# Nanobody side chains against 6-carboxy-5,6,7,8-tetrahydropterin synthase

The nanobody covers a surface of bacterial 6-carboxy-5,6,7,8-tetrahydropterin synthase where several helices lie beside a short stretch of strand, mixing hydrophobic and polar side chains. All structures and binding effects here are model predictions, and experiments might show something different.

Target sequence: MPQNPFICKKVSFEAGHRLPHHHSKCKNLHGHHYELEVMIGGPLSLDQQSSSYGMVADFHDLKHILKKHILEPWDHAFFVYEKDLELLNFLNSLPEHKTVVTPLPPTAEHLAQLAFNTLNQQMPQNWNLKIVRLYETPTCWAEVSNSLED

Starting nanobody: QVQLVESGGGSVQAGGSLRLSCAASGSISSIQLMAWFRQAPGKGREGVAVITSSGTTYDAVKGRFTISQDNAKNTLYLQMNSLKPEDTAMYYCAAYATPSDWVQFFNEDWYDYWGQGTQVTVSS

Numbering runs sequentially along each chain and follows no antibody scheme. At the start, the binder's CDR3 loop supplies most of the interface. Its W102 rests against target P73, W74, V100 and L114, its D101 reaches target N117, and its V103 pairs backbone to backbone with target V101 in the strand. From CDR2, Y58 leans on target L88.

Each trial applies one or more swaps to the binder and is compared with the reference, the best design so far.

## Trial 1

V103F, in CDR3, is predicted to boost binding greatly and becomes the reference. The backbone hydrogen bond to target V101 persists, although the valine's packing there is not reproduced in this model. Meanwhile, binder Y58 gains packing and a hydrogen bond with target N89. The larger ring may help seat the whole loop, but its own contacts do not explain the gain.

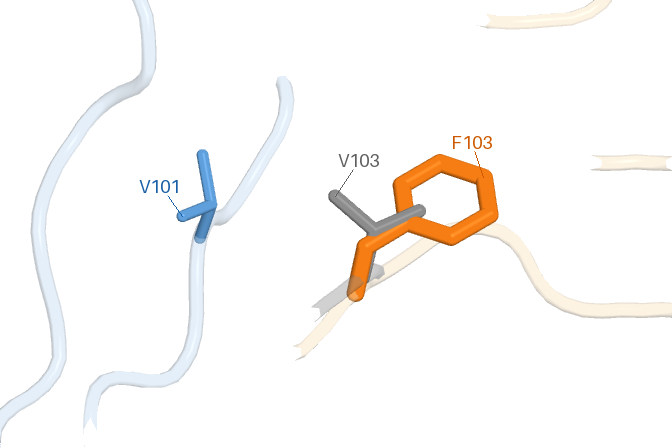
V103F beside target V101, with the old side chain in gray, the new one in orange and target residues in blue. Dashes in these pictures mark polar contacts in a single prediction; the discussion ignores those that don't recur across predictions.

## Trial 2

P99S and F105W, both in CDR3, come out ahead in the prediction and are carried forward. Where proline only grazed target Q121 and Q122, serine hydrogen-bonds to Q121. The broader ring of W105 keeps target V101 and extends to E82 and L88, and binder F106 also meets L88. Either the polar contact or the wider coverage could account for the gain.

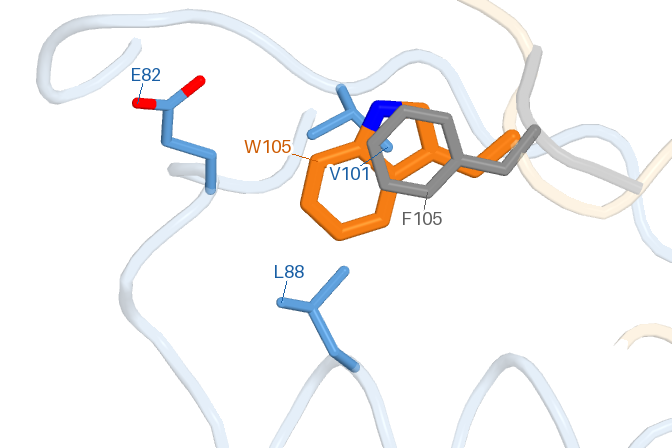
F105W with target E82, L88 and V101.

## Trial 3

The combination of T56S and D59N in CDR2 with D101S and F103T in CDR3 is far inferior by the score. Binder S56 still engages target E82, position 59 loses only a marginal contact, and T103 keeps the backbone pairing. The short S101, however, loses the hydrogen bond to target N117 and hardly reaches L114. That loss and the missing ring at 103 are plausible causes, though neither is isolated.

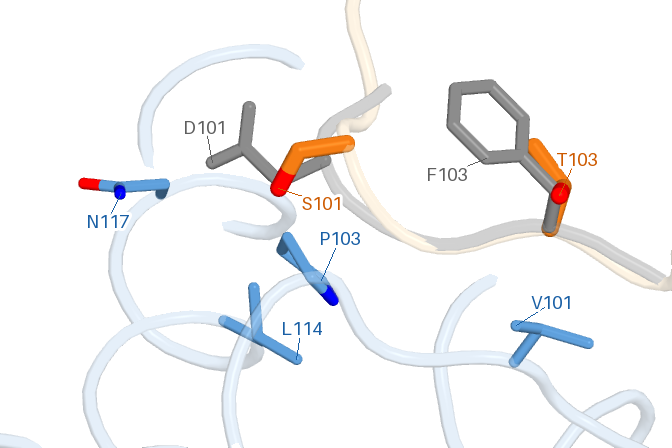
D101S and F103T with target V101, P103, L114 and N117.

## Trial 4

S54R, in CDR2, comes out level in the prediction, so the reference stands. The serine had no stable partner, whereas arginine forms a salt bridge with target E82. The cost of desolvating the charges and ordering a long side chain may cancel what the pairing offers.

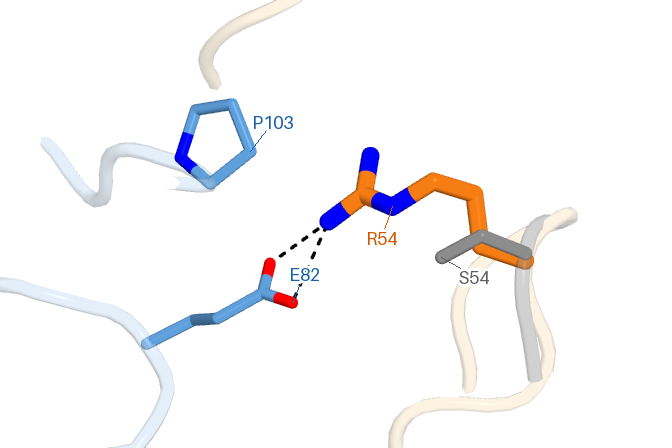
S54R with target E82 and P103.

## Trial 5

Together, the CDR3 swaps D101E, W102Y, F103Y and W110E are predicted to diminish binding sharply. Binder E101 still bonds to target N117, Y103 keeps its backbone pairing, and neither residue at 110 makes a lasting contact. Y102 bonds to the backbone of target H69 but gives up the packing on P73 and the hydrogen bond to T118, while binder Q104 also lets go of P73. A poorer fit at 102 is one likely contributor.

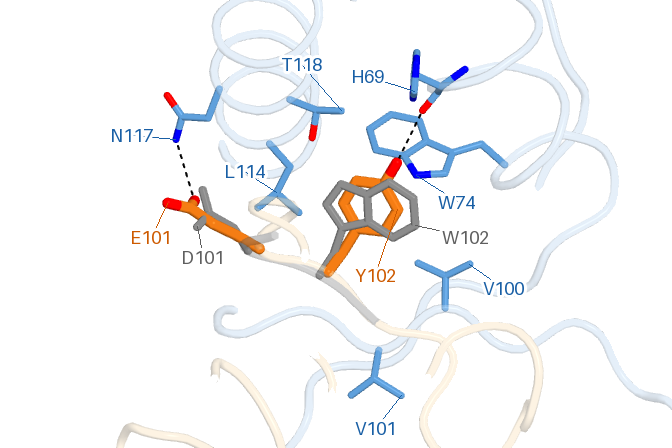
W102Y and D101E with target H69, W74, V100, V101, L114, N117 and T118.

## Trial 6

With T56I and D59Y in CDR2 and S100F and D101N in CDR3, the design falls far behind in the prediction. No reliable placement emerges, so the new contacts are unknown. The swaps remove the hydroxyl facing target E82, neutralize the acid facing target N117 and add bulky rings, and any of these could matter.

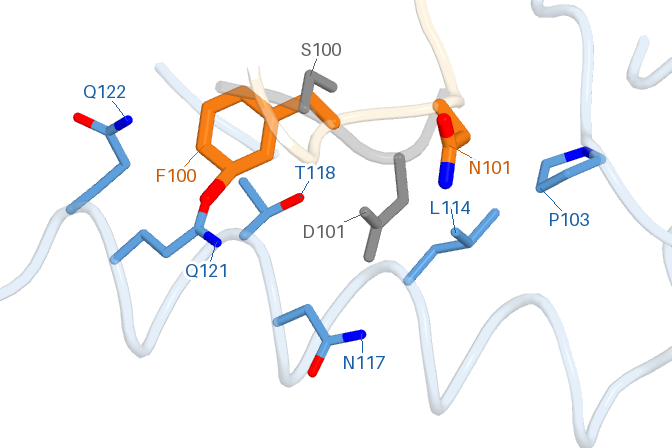
D101N and S100F with target P103, L114, N117, T118, Q121 and Q122.

## Trial 7

D101F alone is far inferior by the score. The ring packs against target L114 and T118, but the hydrogen bond to N117 disappears and the binder shifts on the surface. Hydrophobic bulk appears to be a poor substitute for a polar group that can pair with the asparagine.

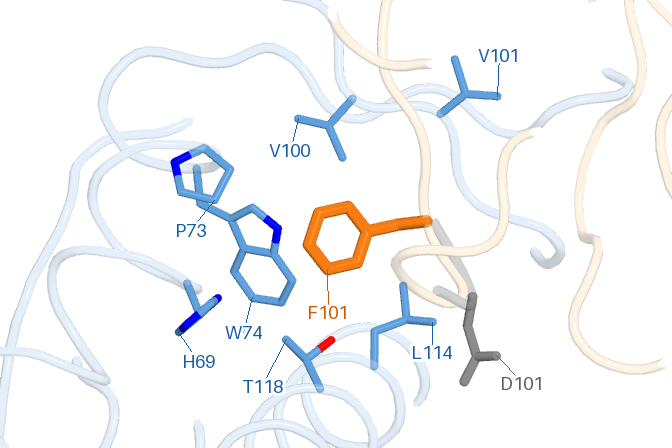
D101F with target H69, P73, W74, V100, V101, L114 and T118.

## Trial 8

W102P is predicted to diminish binding severely, and the binder's position becomes uncertain. Proline can neither span the target patch of P73, W74, V100 and L114 nor donate a hydrogen bond to T118. It may also distort the loop beside the backbone pairing.

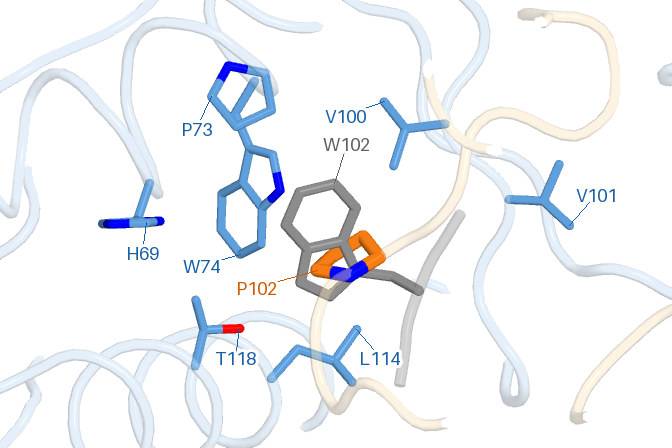
W102P with target H69, P73, W74, V100, V101, L114 and T118.

## Trial 9

D101V with F103Y comes out far behind in the prediction. The new valine touches target L114 but cannot hydrogen-bond to N117 through its side chain. Y103 keeps the strand pairing and packs on target V101, while binder Y58 and F106 both leave target L88. The result echoes trial 7, although the tyrosine may share responsibility.

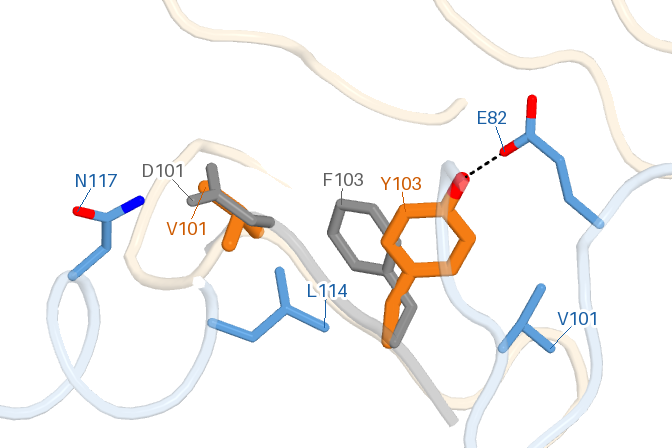
F103Y and D101V with target E82, V101, L114 and N117.

## Trial 10

Y58W in CDR2, together with S100T, D101E and Q104P in CDR3, is superior by the score, and this design becomes the reference. W58 keeps the hydrogen bond to target N89 and moves its packing from L88 and N89 to N92. T100 adds packing on target T118, and the longer E101 preserves the contacts with L114 and N117. P104 gives up the bond to the backbone of target P73, though it may stiffen the loop.

Elsewhere, binder T52 and S54 gain hydrogen bonds to target E82, while W105 leaves E82 and F106 withdraws from L88 and N92. The benefit belongs to the rearrangement as a whole, since no swap is tested separately.

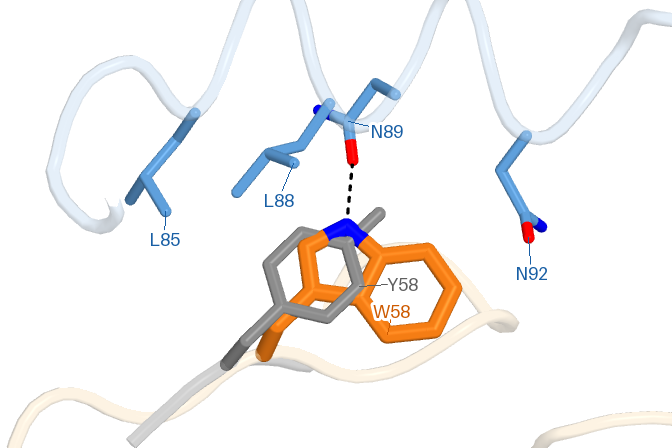
Y58W with target L85, L88, N89 and N92.

## Trial 11

S99T and F106V are predicted to diminish binding by a wide margin. T99 gains hydrogen bonds to target Q121 and Q122, and V106 only brushes N92, as the phenylalanine did. However, binder W105 loses its packing and hydrogen bond with target N92, and T52 loses its bond to E82. These indirect losses may outweigh the local gains.

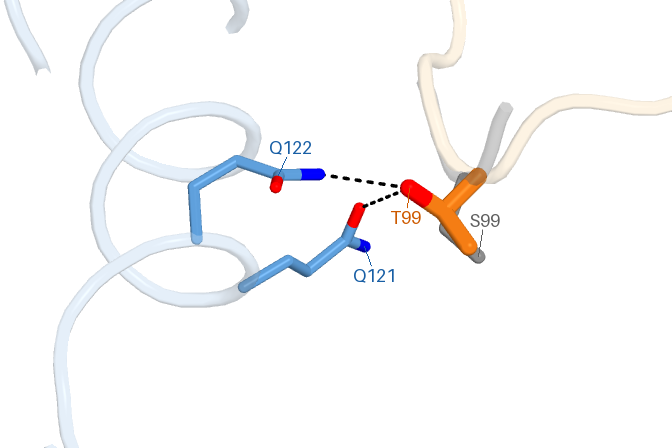
S99T with target Q121 and Q122.

## Trial 12

I31F in CDR1, combined with S99D, W102Y and F103Y, is far inferior by the score, with no dependable model of the complex. Binder I31 had no regular contact, whereas S99 lay against target Q121 and the rings at 102 and 103 sat at the center of the interface. Those tyrosines also occur together in trial 5, which makes them suspects without proving either the cause.

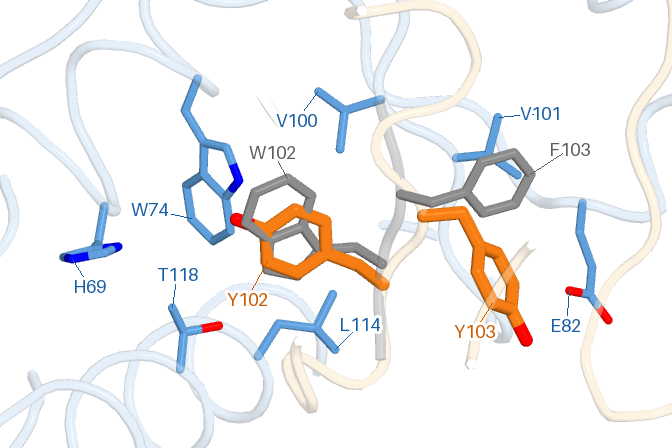
W102Y and F103Y with target H69, W74, E82, V100, V101, L114 and T118.

## Trial 13

W102Q comes out far behind in the prediction and leaves the docking unresolved. Glutamine can donate a hydrogen bond but lacks the broad face that covers target P73, W74, V100 and L114. Taken with trial 8, this suggests that the patch needs a large hydrophobic surface.

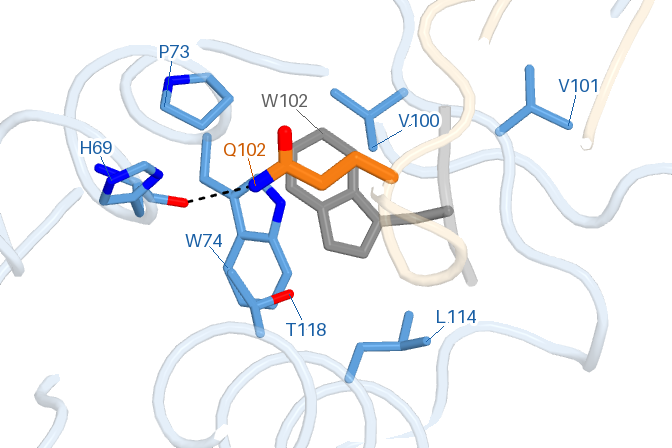
W102Q with target H69, P73, W74, V100, V101, L114 and T118.

## Trial 14

The pair E101K and W102L is predicted to diminish binding heavily, and the model cannot place the binder with confidence. Lysine reverses the charge facing target N117. Leucine is hydrophobic, but smaller than tryptophan and without a side-chain donor for target T118. Their effects cannot be separated.

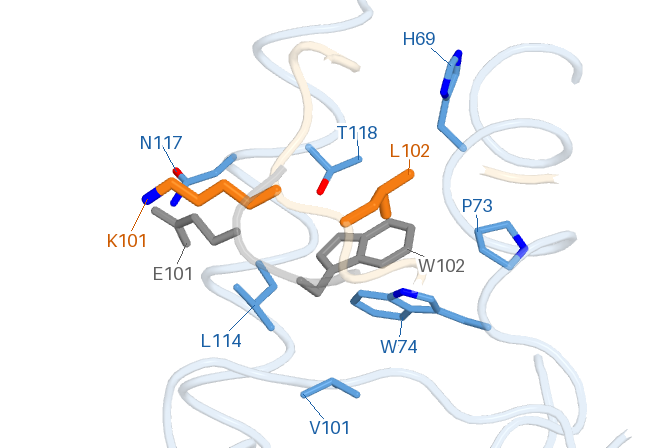
W102L and E101K, laid onto the earlier design's pose, with target H69, P73, W74, V101, L114, N117 and T118.

## Trial 15

F103Y by itself is far inferior by the score. Both the backbone bond and the packing with target V101 survive, while binder S99 loses its packing on target Q121 and W105 its packing on N92. The added hydroxyl may be hard to accommodate, but the local contacts do not show why. This swap could explain part of the losses in trials 5, 9 and 12.

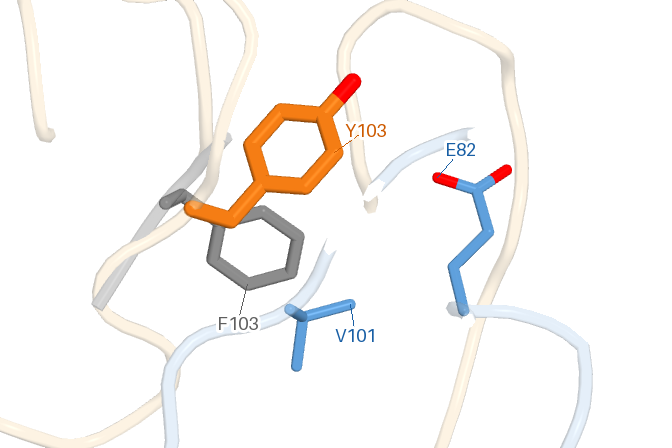
F103Y with target E82 and V101.

## Trial 16

F103H and F106L fall far behind in the prediction. H103 retains the contacts with target V101, and L106 remains at the fringe of N92. Binder S99 gains a bond to target Q121 and W110 meets E72, but T52 and T56 lose their hydrogen bonds to E82. A more polar ring at 103 may again be unwelcome, though the change at 106 confounds that reading.

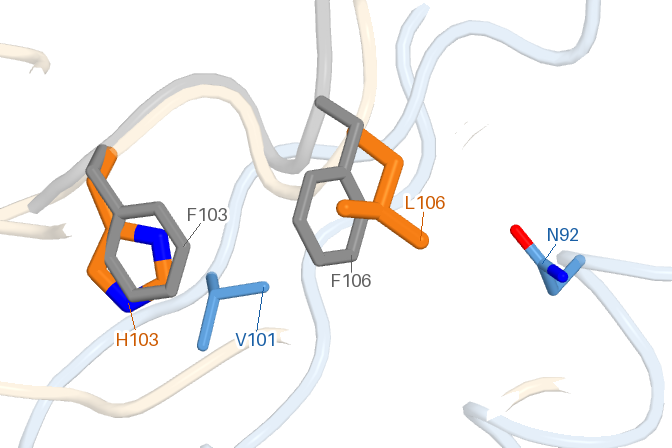
F103H and F106L with target N92 and V101.

## Trial 17

W58Y, S99D, E101D and W102F together are predicted to diminish binding substantially. Y58 bonds to target N89 and N92, and D99 still packs on Q121. F102 covers the tryptophan's patch but cannot hydrogen-bond to target T118, D101 now scarcely reaches L114 or N117, and binder T52 leaves E82. Since Y58 and D101 served in earlier references, the new residues at 99 and 102 are the likelier causes, though context may matter.

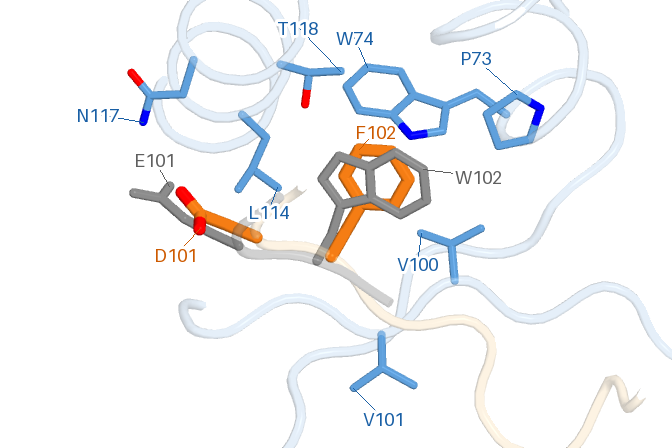
W102F and E101D with target P73, W74, V100, V101, L114, N117 and T118.

## Trial 18

E101V comes out far behind in the prediction, with no settled binding orientation. Valine removes the carboxylate that bonded to target N117. As with phenylalanine in trial 7, a nonpolar side chain seems unable to do this position's job.

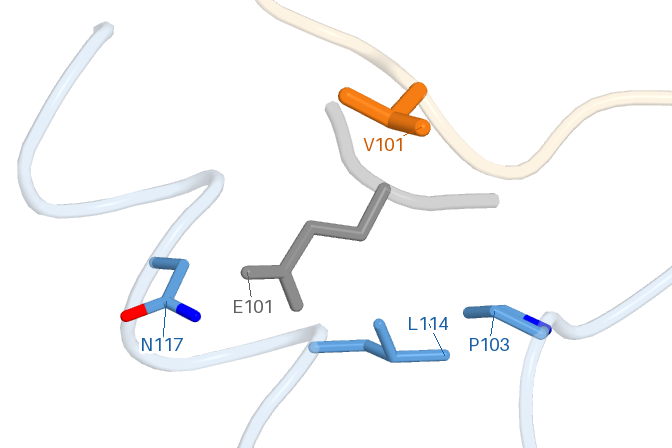
E101V with target P103, L114 and N117.

## The resulting design and what the target favors

The best design overall is that of trial 10, carrying Y58W, P99S, S100T, D101E, V103F, Q104P and F105W. It is far superior to the start by the score, and its interface is modelled with confidence.

Final nanobody: QVQLVESGGGSVQAGGSLRLSCAASGSISSIQLMAWFRQAPGKGREGVAVITSSGTTWDAVKGRFTISQDNAKNTLYLQMNSLKPEDTAMYYCAAYATSTEWFPWFNEDWYDYWGQGTQVTVSS

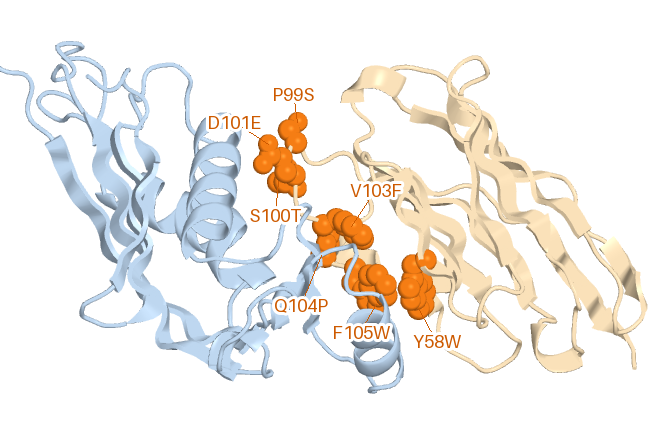
The whole final complex, with the target in pale blue, the binder in pale orange and side chains that differ from the start as orange spheres.

The predictions favor a central run of CDR3 residues with distinct jobs. Binder position 101 prefers an acid that reaches target N117 while lying against L114. Position 102 prefers tryptophan, which covers target P73, W74, V100 and L114 and hydrogen-bonds to T118. At 103, where the backbone pairs with target V101, phenylalanine does best among the residues tried.

Around this core, the evidence comes mostly from combined swaps. It favors binder W105 across target L88, N92, T99 and V101, W58 beside N89 and N92, and small hydroxyl residues at 99 and 100 against Q121 and T118. The hydroxyls of binder T52, S54 and T56 surround target E82, and an arginine salt bridge there brings no predicted advantage in the earlier design where it is tried.

The predictions argue against nonpolar residues at 101, smaller replacements for W102 and tyrosine at 103. They also caution against judging a swap by its new contacts alone, since several variants add hydrogen bonds locally, lose contacts elsewhere and fall far behind.